Biochemist: What are the two sequences?

The target, a DUF3846 domain-containing protein from Micromonospora: MTYLVIDPDGALHVRDRPPTLDAINAEVGDGGTDRVPLGVNARGFVNDVGHLAGLPRNVVGSLLLMCCGAAHQPYAGPVVVVGWDRHAWDGVEIRSLPPEVLEALRGLHTDIRTVVDGGVPRDRCDPLWVAQVREAAAFVAAADTPTITIRRGLPT

The starting design, a 76-residue minibinder: SLPVIYRERVRDDNGNLITLDISETGEGLYHVKLVVTDDDGNVLDEDYYDAEVSSGPFYWVMHLIVQLVLRIYRAR

Computed backbone of the complex, before any changes:
């Protein structure tokens, strides 16, 4: 049973334990999670109010999520990636990462780290992709978090 | 009524559909209509919120408004 976590400092950790909602909540740091679609076989999870709770911005984790199809925005706090079965017979879609998906994500993480550090990966070296990751990294690192105040409104 | 500039739909724990319609009411000011419907289209709940926002990329702002409203609604 495996899933992965990317810390805000960019380190990738492989967890050798069941990916349950309780485990995910423990990783992302409170009673709320934001599910991030990553395609058909994986899902990301982040704290749903991490930016507003002051969690550190996760540049590497944001880039990994965005490369996997997530919305292009900064994400904050730890990033959890689990396997996903949209056709689960028991209604529970969370799964261990398949080994081939885990290895692909580890490789992607390595290549993202290389680009963030100013290099070019050996195999994933398309200049357009590298430039897009560098531009996205600058955006994720530098964008000011909007200040938002919400109040109860009236029907309109 | 004001035109809806952004819409988000999510499922709740019971499988009901939560629809959030965001309209702009002024510079950096937004109104959110939250409607919960069942699979038959019956309205189970409605709630309304106003958001004041400094500045930021449109889709990031919309996503943050949605996240905050859902958190407030679910805490009820």
């Amino acid at each position: 049973m495996t899933y992965l976590v990317i810390d805000p400092d960019g380190a990738l950790h492989v967890r050798d334990r069941p990916p349950t909602l309780d485990a995910i909540n423990a990783e992302v740091g409170d009673g709320g999670t934001d599910r991030v679609p990553l395609g058909v076989n994986a899902r990301g999870f982040v704290n749903d109010v991490g930016h507003l709770a002051g969690l550190p911005r996760n540049v590497v984790g944001s880039l990994l999520l965005m490369c996997c199809g997530a919305a292009h925005q900064p994400y904050a706090g730890p990033v959890v990636v689990v396997g996903w079965d949209r056709h689960a017979w028991d209604g529970v879609e969370i799964r261990s990462l398949p080994p081939e998906v885990l290895e692909a994500l580890r490789g992607l993480h390595t290549d993202i780290r290389t680009v963030v550090d100013g290099g070019v990966p050996r195999d994933r070296c398309d200049p357009l992709w590298v430039a897009q990751v560098r531009e996205a990294a600058a955006f994720v690192a530098a964008a000011d978090t909007p200040t938002i105040t919400i109040r109860r409104g009236l029907p309109t | 009524s004001l035109p809806v500039i952004y819409r988000e739909r999510v499922r709740d724990d019971n499988g009901n559909l939560i629809t959030l319609d965001i309209s702009e009411t002024g510079e950096g000011l937004y109104h959110v209509k939250l409607v919960v419907t069942d699979d038959d289209g019956n309205v189970l709940d409605e709630d309304y919120y106003d958001a004041e926002v400094s500045s930021g990329p449109f889709y990031w702002v919309m996503h943050l408004i949605v996240q905050l409203v859902l958190r407030i609604y679910r805490a009820r």

Where do they meet?

Structural biologist: The binder's fourth strand pairs with the target's backbone from T147 to G153. Its helix covers the target's nonpolar L52, P146, I148 and I150 and reaches the acidic D34 and D48. All structures and outcomes here are computed, with no experimental check.

Biochemist: Each variant carries swaps made on the best design so far. What happens with D47→V, W60→N and V69→F?

Structural biologist: It ranks far worse, with no reliable placement. Binder D47 had a salt bridge to target R152, V69 touched target I150, and W60 covered a broad patch including target H51, P74 and P146. Small, polar asparagine probably cannot replace that ring.

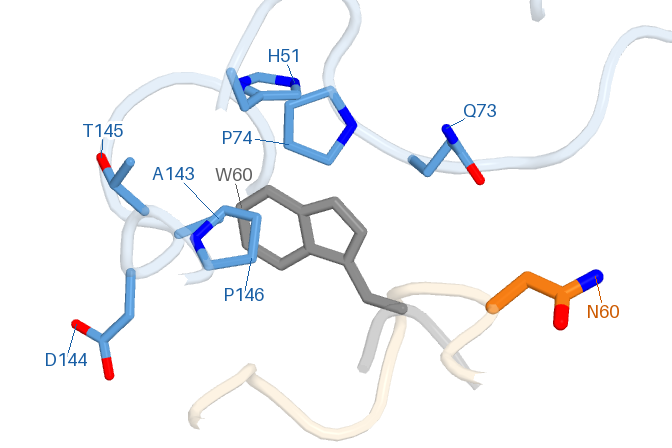
W60→N near target H51, P74 and P146, with the old side chain gray, the new one orange and target residues blue. The close-ups each come from a single predicted structure, whose polar contacts are dashed; a bond that most other predictions lack is treated as absent in the text.

Biochemist: And D50→T, W60→M and Q67→R?

Structural biologist: The calculation favors this variant, and it becomes the best design so far. Binder T50 adds a backbone hydrogen bond to target G153 and touches P155. Flexible, nonpolar M60 retains much of the tryptophan's patch. R67 turns a hydrogen bond with target D34 into a salt bridge. Any of these could contribute.

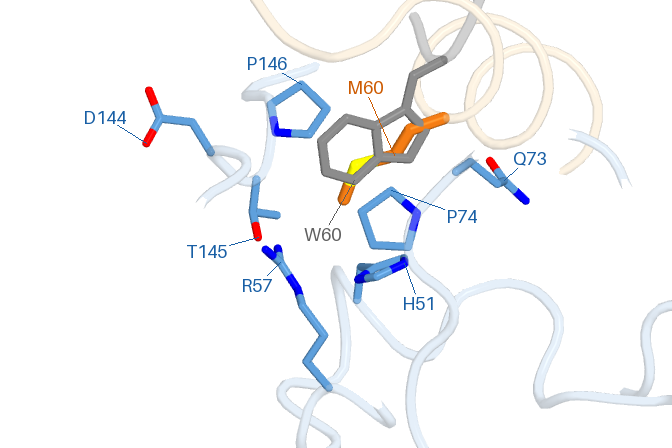
W60→M beside target H51, P74 and P146.

Biochemist: With those carried forward, what about V53→A, R71→F and R76→K?

Structural biologist: That is computed to be strongly unfavorable. Binder A53 only grazes target I148, where valine packed. F71 loses arginine's salt bridge to target D48 and hydrogen bond to the G31 backbone. K76 still puts positive charge near target R152.

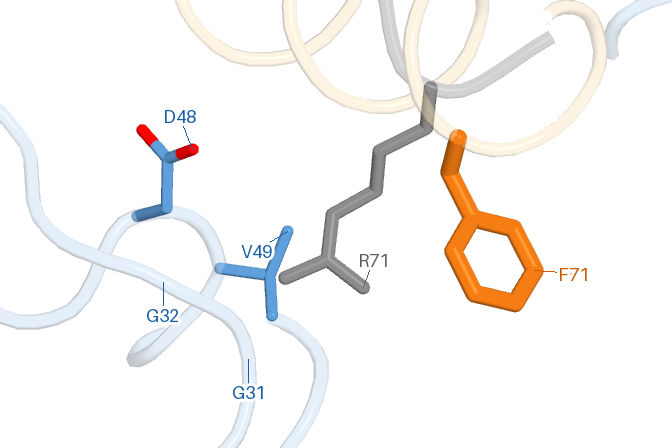
R71→F near target G31, D48 and V49.

Biochemist: How about A51→Q, E52→N and M60→H?

Structural biologist: It is far inferior by the score, and its position is uncertain. Binder A51 and E52 lie in the pairing strand, with E52 bonded to target T149 through the backbone. Disturbing that strand or making position 60 more polar could be responsible.

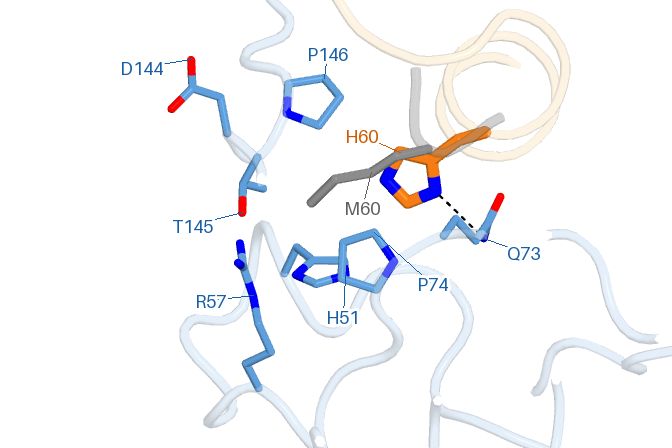
M60→H near target H51, P74 and P146.

Biochemist: What do P57→M, I65→V and L68→M do?

Structural biologist: The calculation heavily disfavors them. Binder M57 keeps target F139 but trades A143 for P74. V65 still meets target I148, and M68 still meets L52, I148 and I150. The contacts explain little; proline's loop rigidity or the exact helix fit may matter.

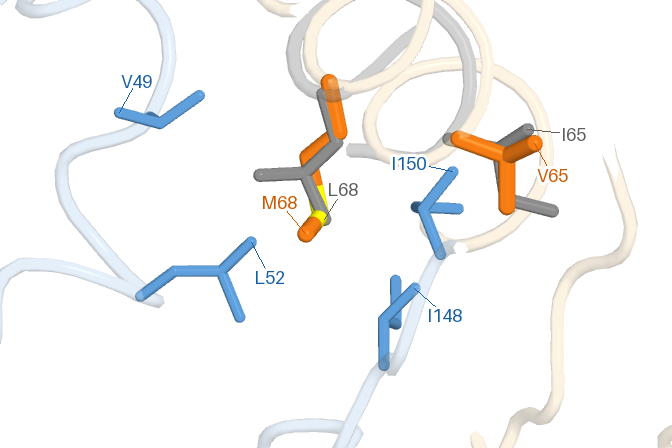
L68→M and I65→V with target L52, I148 and I150.

Biochemist: Take Y49→W, M60→H and I72→F.

Structural biologist: We would expect a much weaker binder. The larger W49 and F72 still touch target I150, but H60 gives up methionine's packing on target H51, P74, T145 and P146, meeting only Q73. Binder P57 also loses its contacts, suggesting that this end loosens.

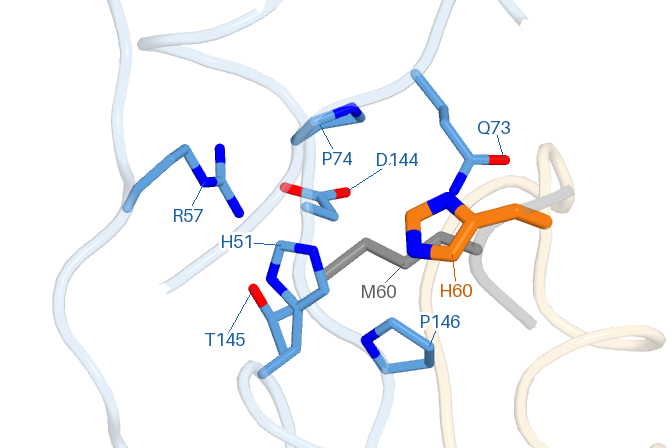
M60→H with target Q73, P74 and P146.

Biochemist: What of Y59→M, L64→I and R71→L?

Structural biologist: This one ranks worse. In the binder's helix, I64 keeps leucine's partners, but M59 loses tyrosine's packing on target A71 and scarcely reaches Q73. Uncharged L71 cannot pair with target D48 and makes no lasting contact.

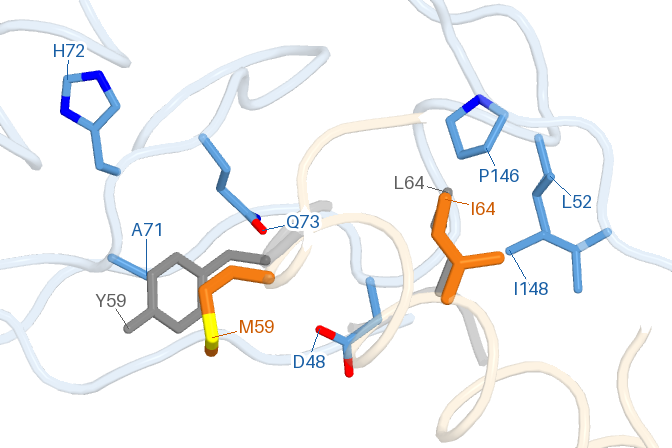
L64→I and Y59→M near target L52, A71, Q73 and I148.

Biochemist: And E52→D, P57→L and Y59→W?

Structural biologist: By the score, markedly inferior. Binder D52 preserves the backbone bond to target T149, but L57 loses target A143, and W59 loses target A71 while just brushing Q73. Extra bulk seems not to improve the fit here.

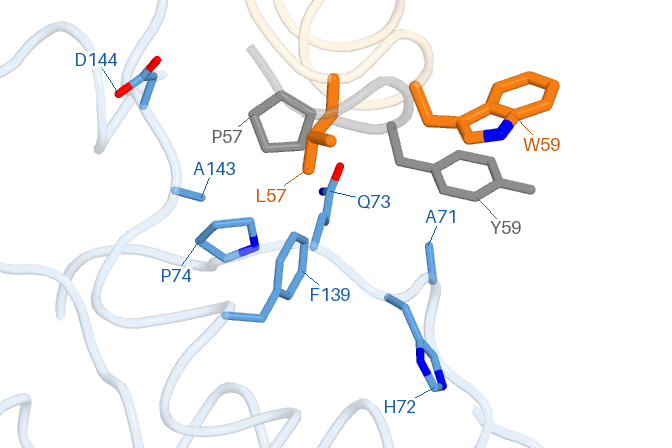
P57→L and Y59→W near target A71, Q73, F139 and A143.

Biochemist: Suppose we have Y49→W, T50→S and M60→R.

Structural biologist: They are computed to be very unfavorable, leaving no dependable pose. Binder Y49 lay against target I150 and R152, and T50 against P155. Serine is a poorer strand former than threonine, and R60 brings charge to a largely nonpolar patch; either might hurt.

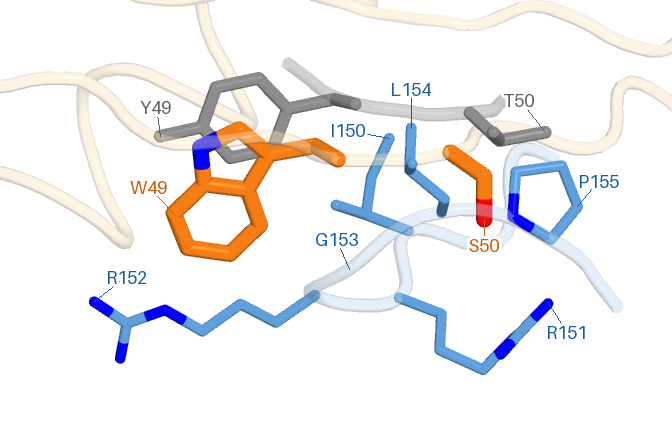
T50→S and Y49→W along target I150 to P155.

Biochemist: What about P57→D, Y59→K and M60→R?

Structural biologist: That variant ranks much worse and cannot be placed with confidence. Three charges replace binder residues that packed against target F139, A71 and P74, respectively. Stripping water from those charges would plausibly be costly.

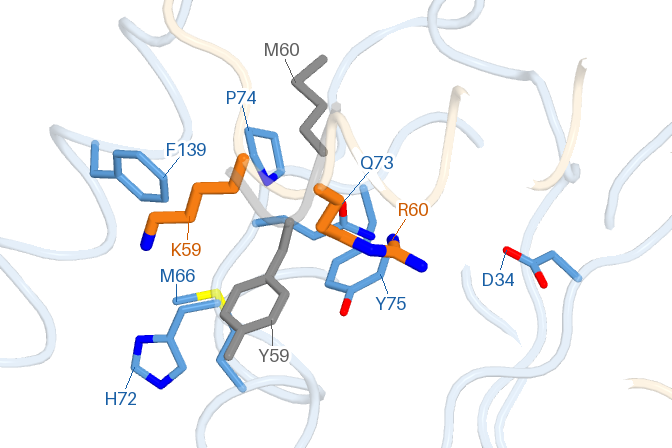
M60→R and Y59→K, laid onto the earlier design's pose, near target Q73, P74 and F139.

Biochemist: How do H31→R, K33→R and H63→N fare?

Structural biologist: This is expected to be a stronger binder, so all three carry forward. Binder R31, on the third strand, keeps target L154 but loses P155. Position 33 has no stable target contact either way, and N63 retains the hydrogen bond to target D34. The contacts don't explain the gain.

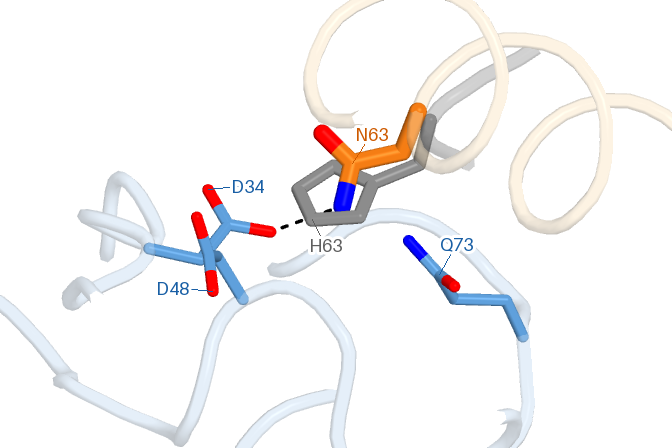
H63→N with target D34, D48 and Q73.

Biochemist: And S55→V, L64→V and R76→W?

Structural biologist: They are strongly disfavored by the calculation. Binder V55, in the loop, hardly meets the target. W76 removes a like charge beside target R152 and packs there, but the shorter V64 loses target P146. That gap, or valine's poor helix preference, may outweigh any relief.

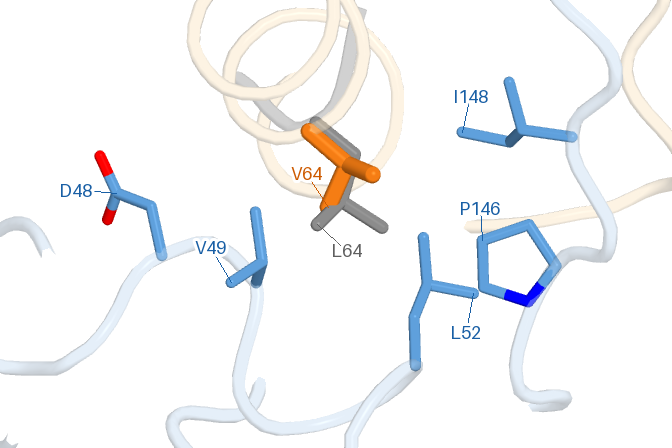
L64→V near target L52, P146 and I148.

Biochemist: What comes of A51→L, L68→M and V69→A?

Structural biologist: A far inferior variant by the score, without a trustworthy pose. Binder L68 and V69 both covered target I150, and A51 lay close by. Enlarging one side chain while shrinking another may spoil the fit between strand, helix and target.

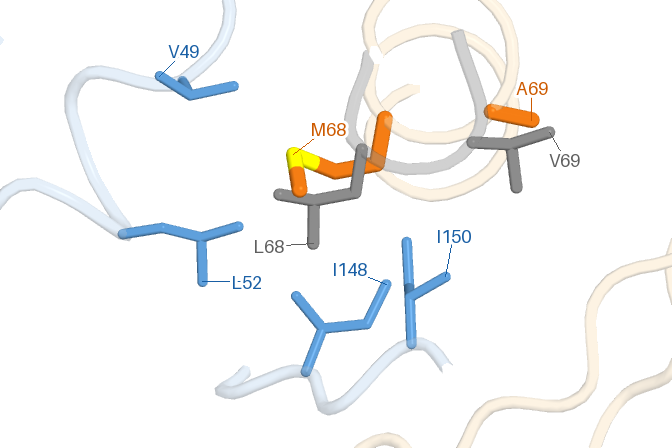
L68→M and V69→A near target L52, I148 and I150.

Biochemist: How about E52→H, M60→W and R67→L?

Structural biologist: The expectation is a much weaker binder. H52 keeps the backbone pairing and the restored W60 packs broadly, but L67 forfeits the salt bridge to target D34. Binder P57 and Y59 lose contacts too. Tryptophan sat well in the starting design, so it need not be the cause.

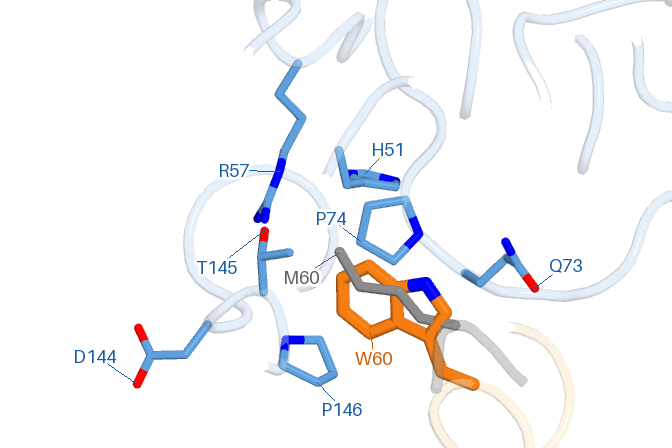
M60→W beside target H51, P74, D144 and P146.

Biochemist: What happens with E24→R, Y59→H and N63→H?

Structural biologist: It ranks better and takes over as the best design so far. Binder H59 keeps target A71 and hydrogen-bonds to Q73, while the restored H63 both bonds to and packs against target D34. Binder R67 gains a second salt bridge, to target D48. R24, on the second strand, has no persistent target contact. The richer polar network may be what helps.

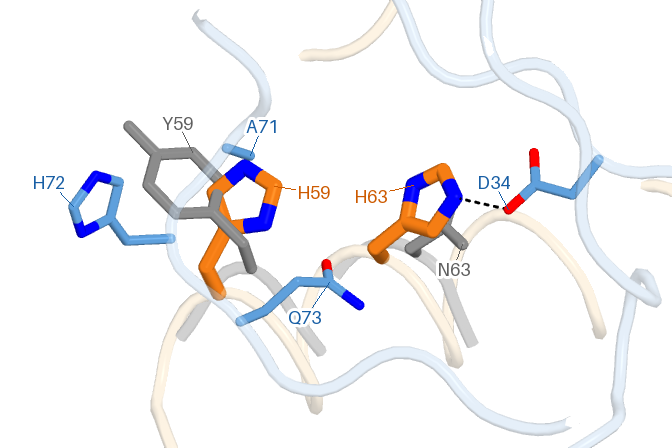
Y59→H and N63→H with target D34, A71 and Q73.

Biochemist: And R31→T, Y48→E and V69→F?

Structural biologist: The result is computed to be highly unfavorable. Binder T31 nearly loses target L154, although E48 and F69 keep their predecessors' partners. Binder R71 also loses its salt bridge to target D48. Perhaps the bulky F69 shifts the helix, but the contacts don't settle it.

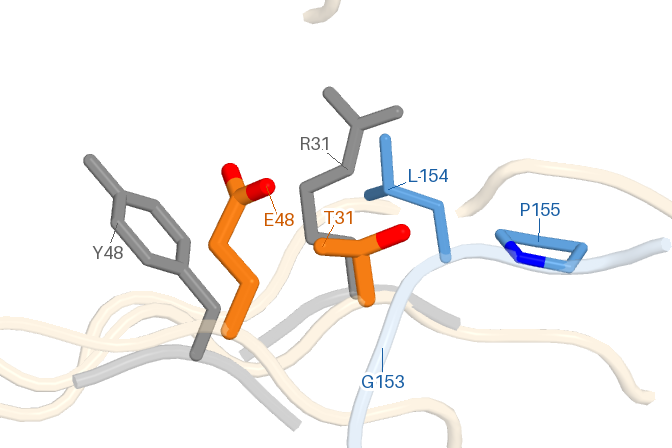
Y48→E and R31→T beside target G153, L154 and P155.

Biochemist: What about I65→M, R67→Y and R71→T?

Structural biologist: The calculation disfavors it sharply and gives no convincing placement. Binder I65 rested on target I148, and the two arginines supplied the salt bridges to target D34 and D48. Leaving those acids without positive partners is a likely cost.

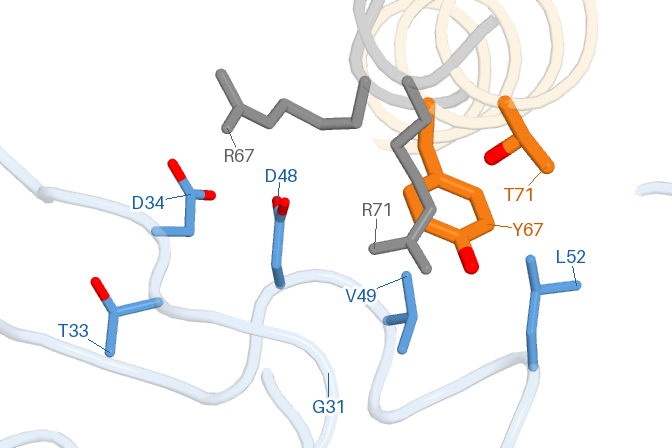
R67→Y and R71→T near target G31, D34 and D48.

Biochemist: And S55→N, P57→D and L64→Q?

Structural biologist: It ranks far worse, again with an uncertain pose. Binder S55 had little contact, but P57 packed on target F139 and A143, and L64 on L52, P146 and I148. Polar replacements probably suit neither patch.

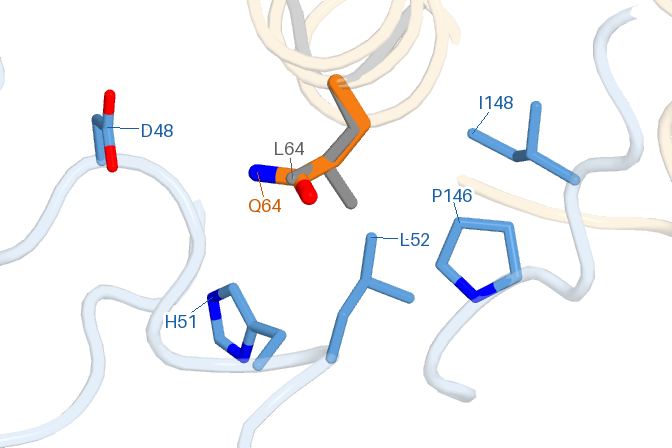
L64→Q near target L52, P146 and I148.

Biochemist: Which design is best overall?

Structural biologist: The one carrying E24→R, H31→R, K33→R, D50→T, Y59→H, W60→M and Q67→R. It ranks far better than the start, with a confidently predicted interface.

Its sequence: SLPVIYRERVRDDNGNLITLDISRTGEGLYRVRLVVTDDDGNVLDEDYYTAEVSSGPFHMVMHLIVRLVLRIYRAR

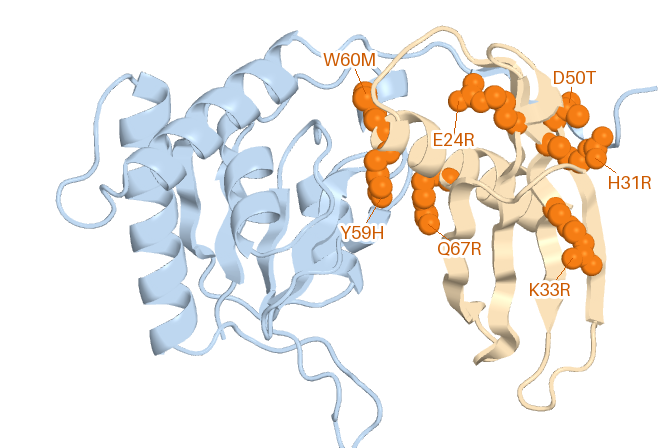
The final complex, with the target pale blue, the binder pale orange and side chains that differ from the start as orange spheres.

Biochemist: So what does this target want from a binder?

Structural biologist: The swaps came in groups, so individual preferences are inferences. The predictions favor backbone pairing through binder positions 48, 50, 52 and 54, with threonine at 50. They favor a closely fitted nonpolar face, with binder V53, L64, I65, L68, V69 and I72 over target L52, P146, I148 and I150. Beside it, proline at 57 suits target F139, and methionine at 60 suits the patch around target P74.

At the polar edge, they favor arginines at 67 and 71 for target D34 and D48, and hydrogen-bonding side chains at 59 and 63 for target Q73 and D34. They argue against removing those arginines, putting polar or charged residues at 57, 60 or 64, and reshaping the nonpolar face, even with conservative swaps.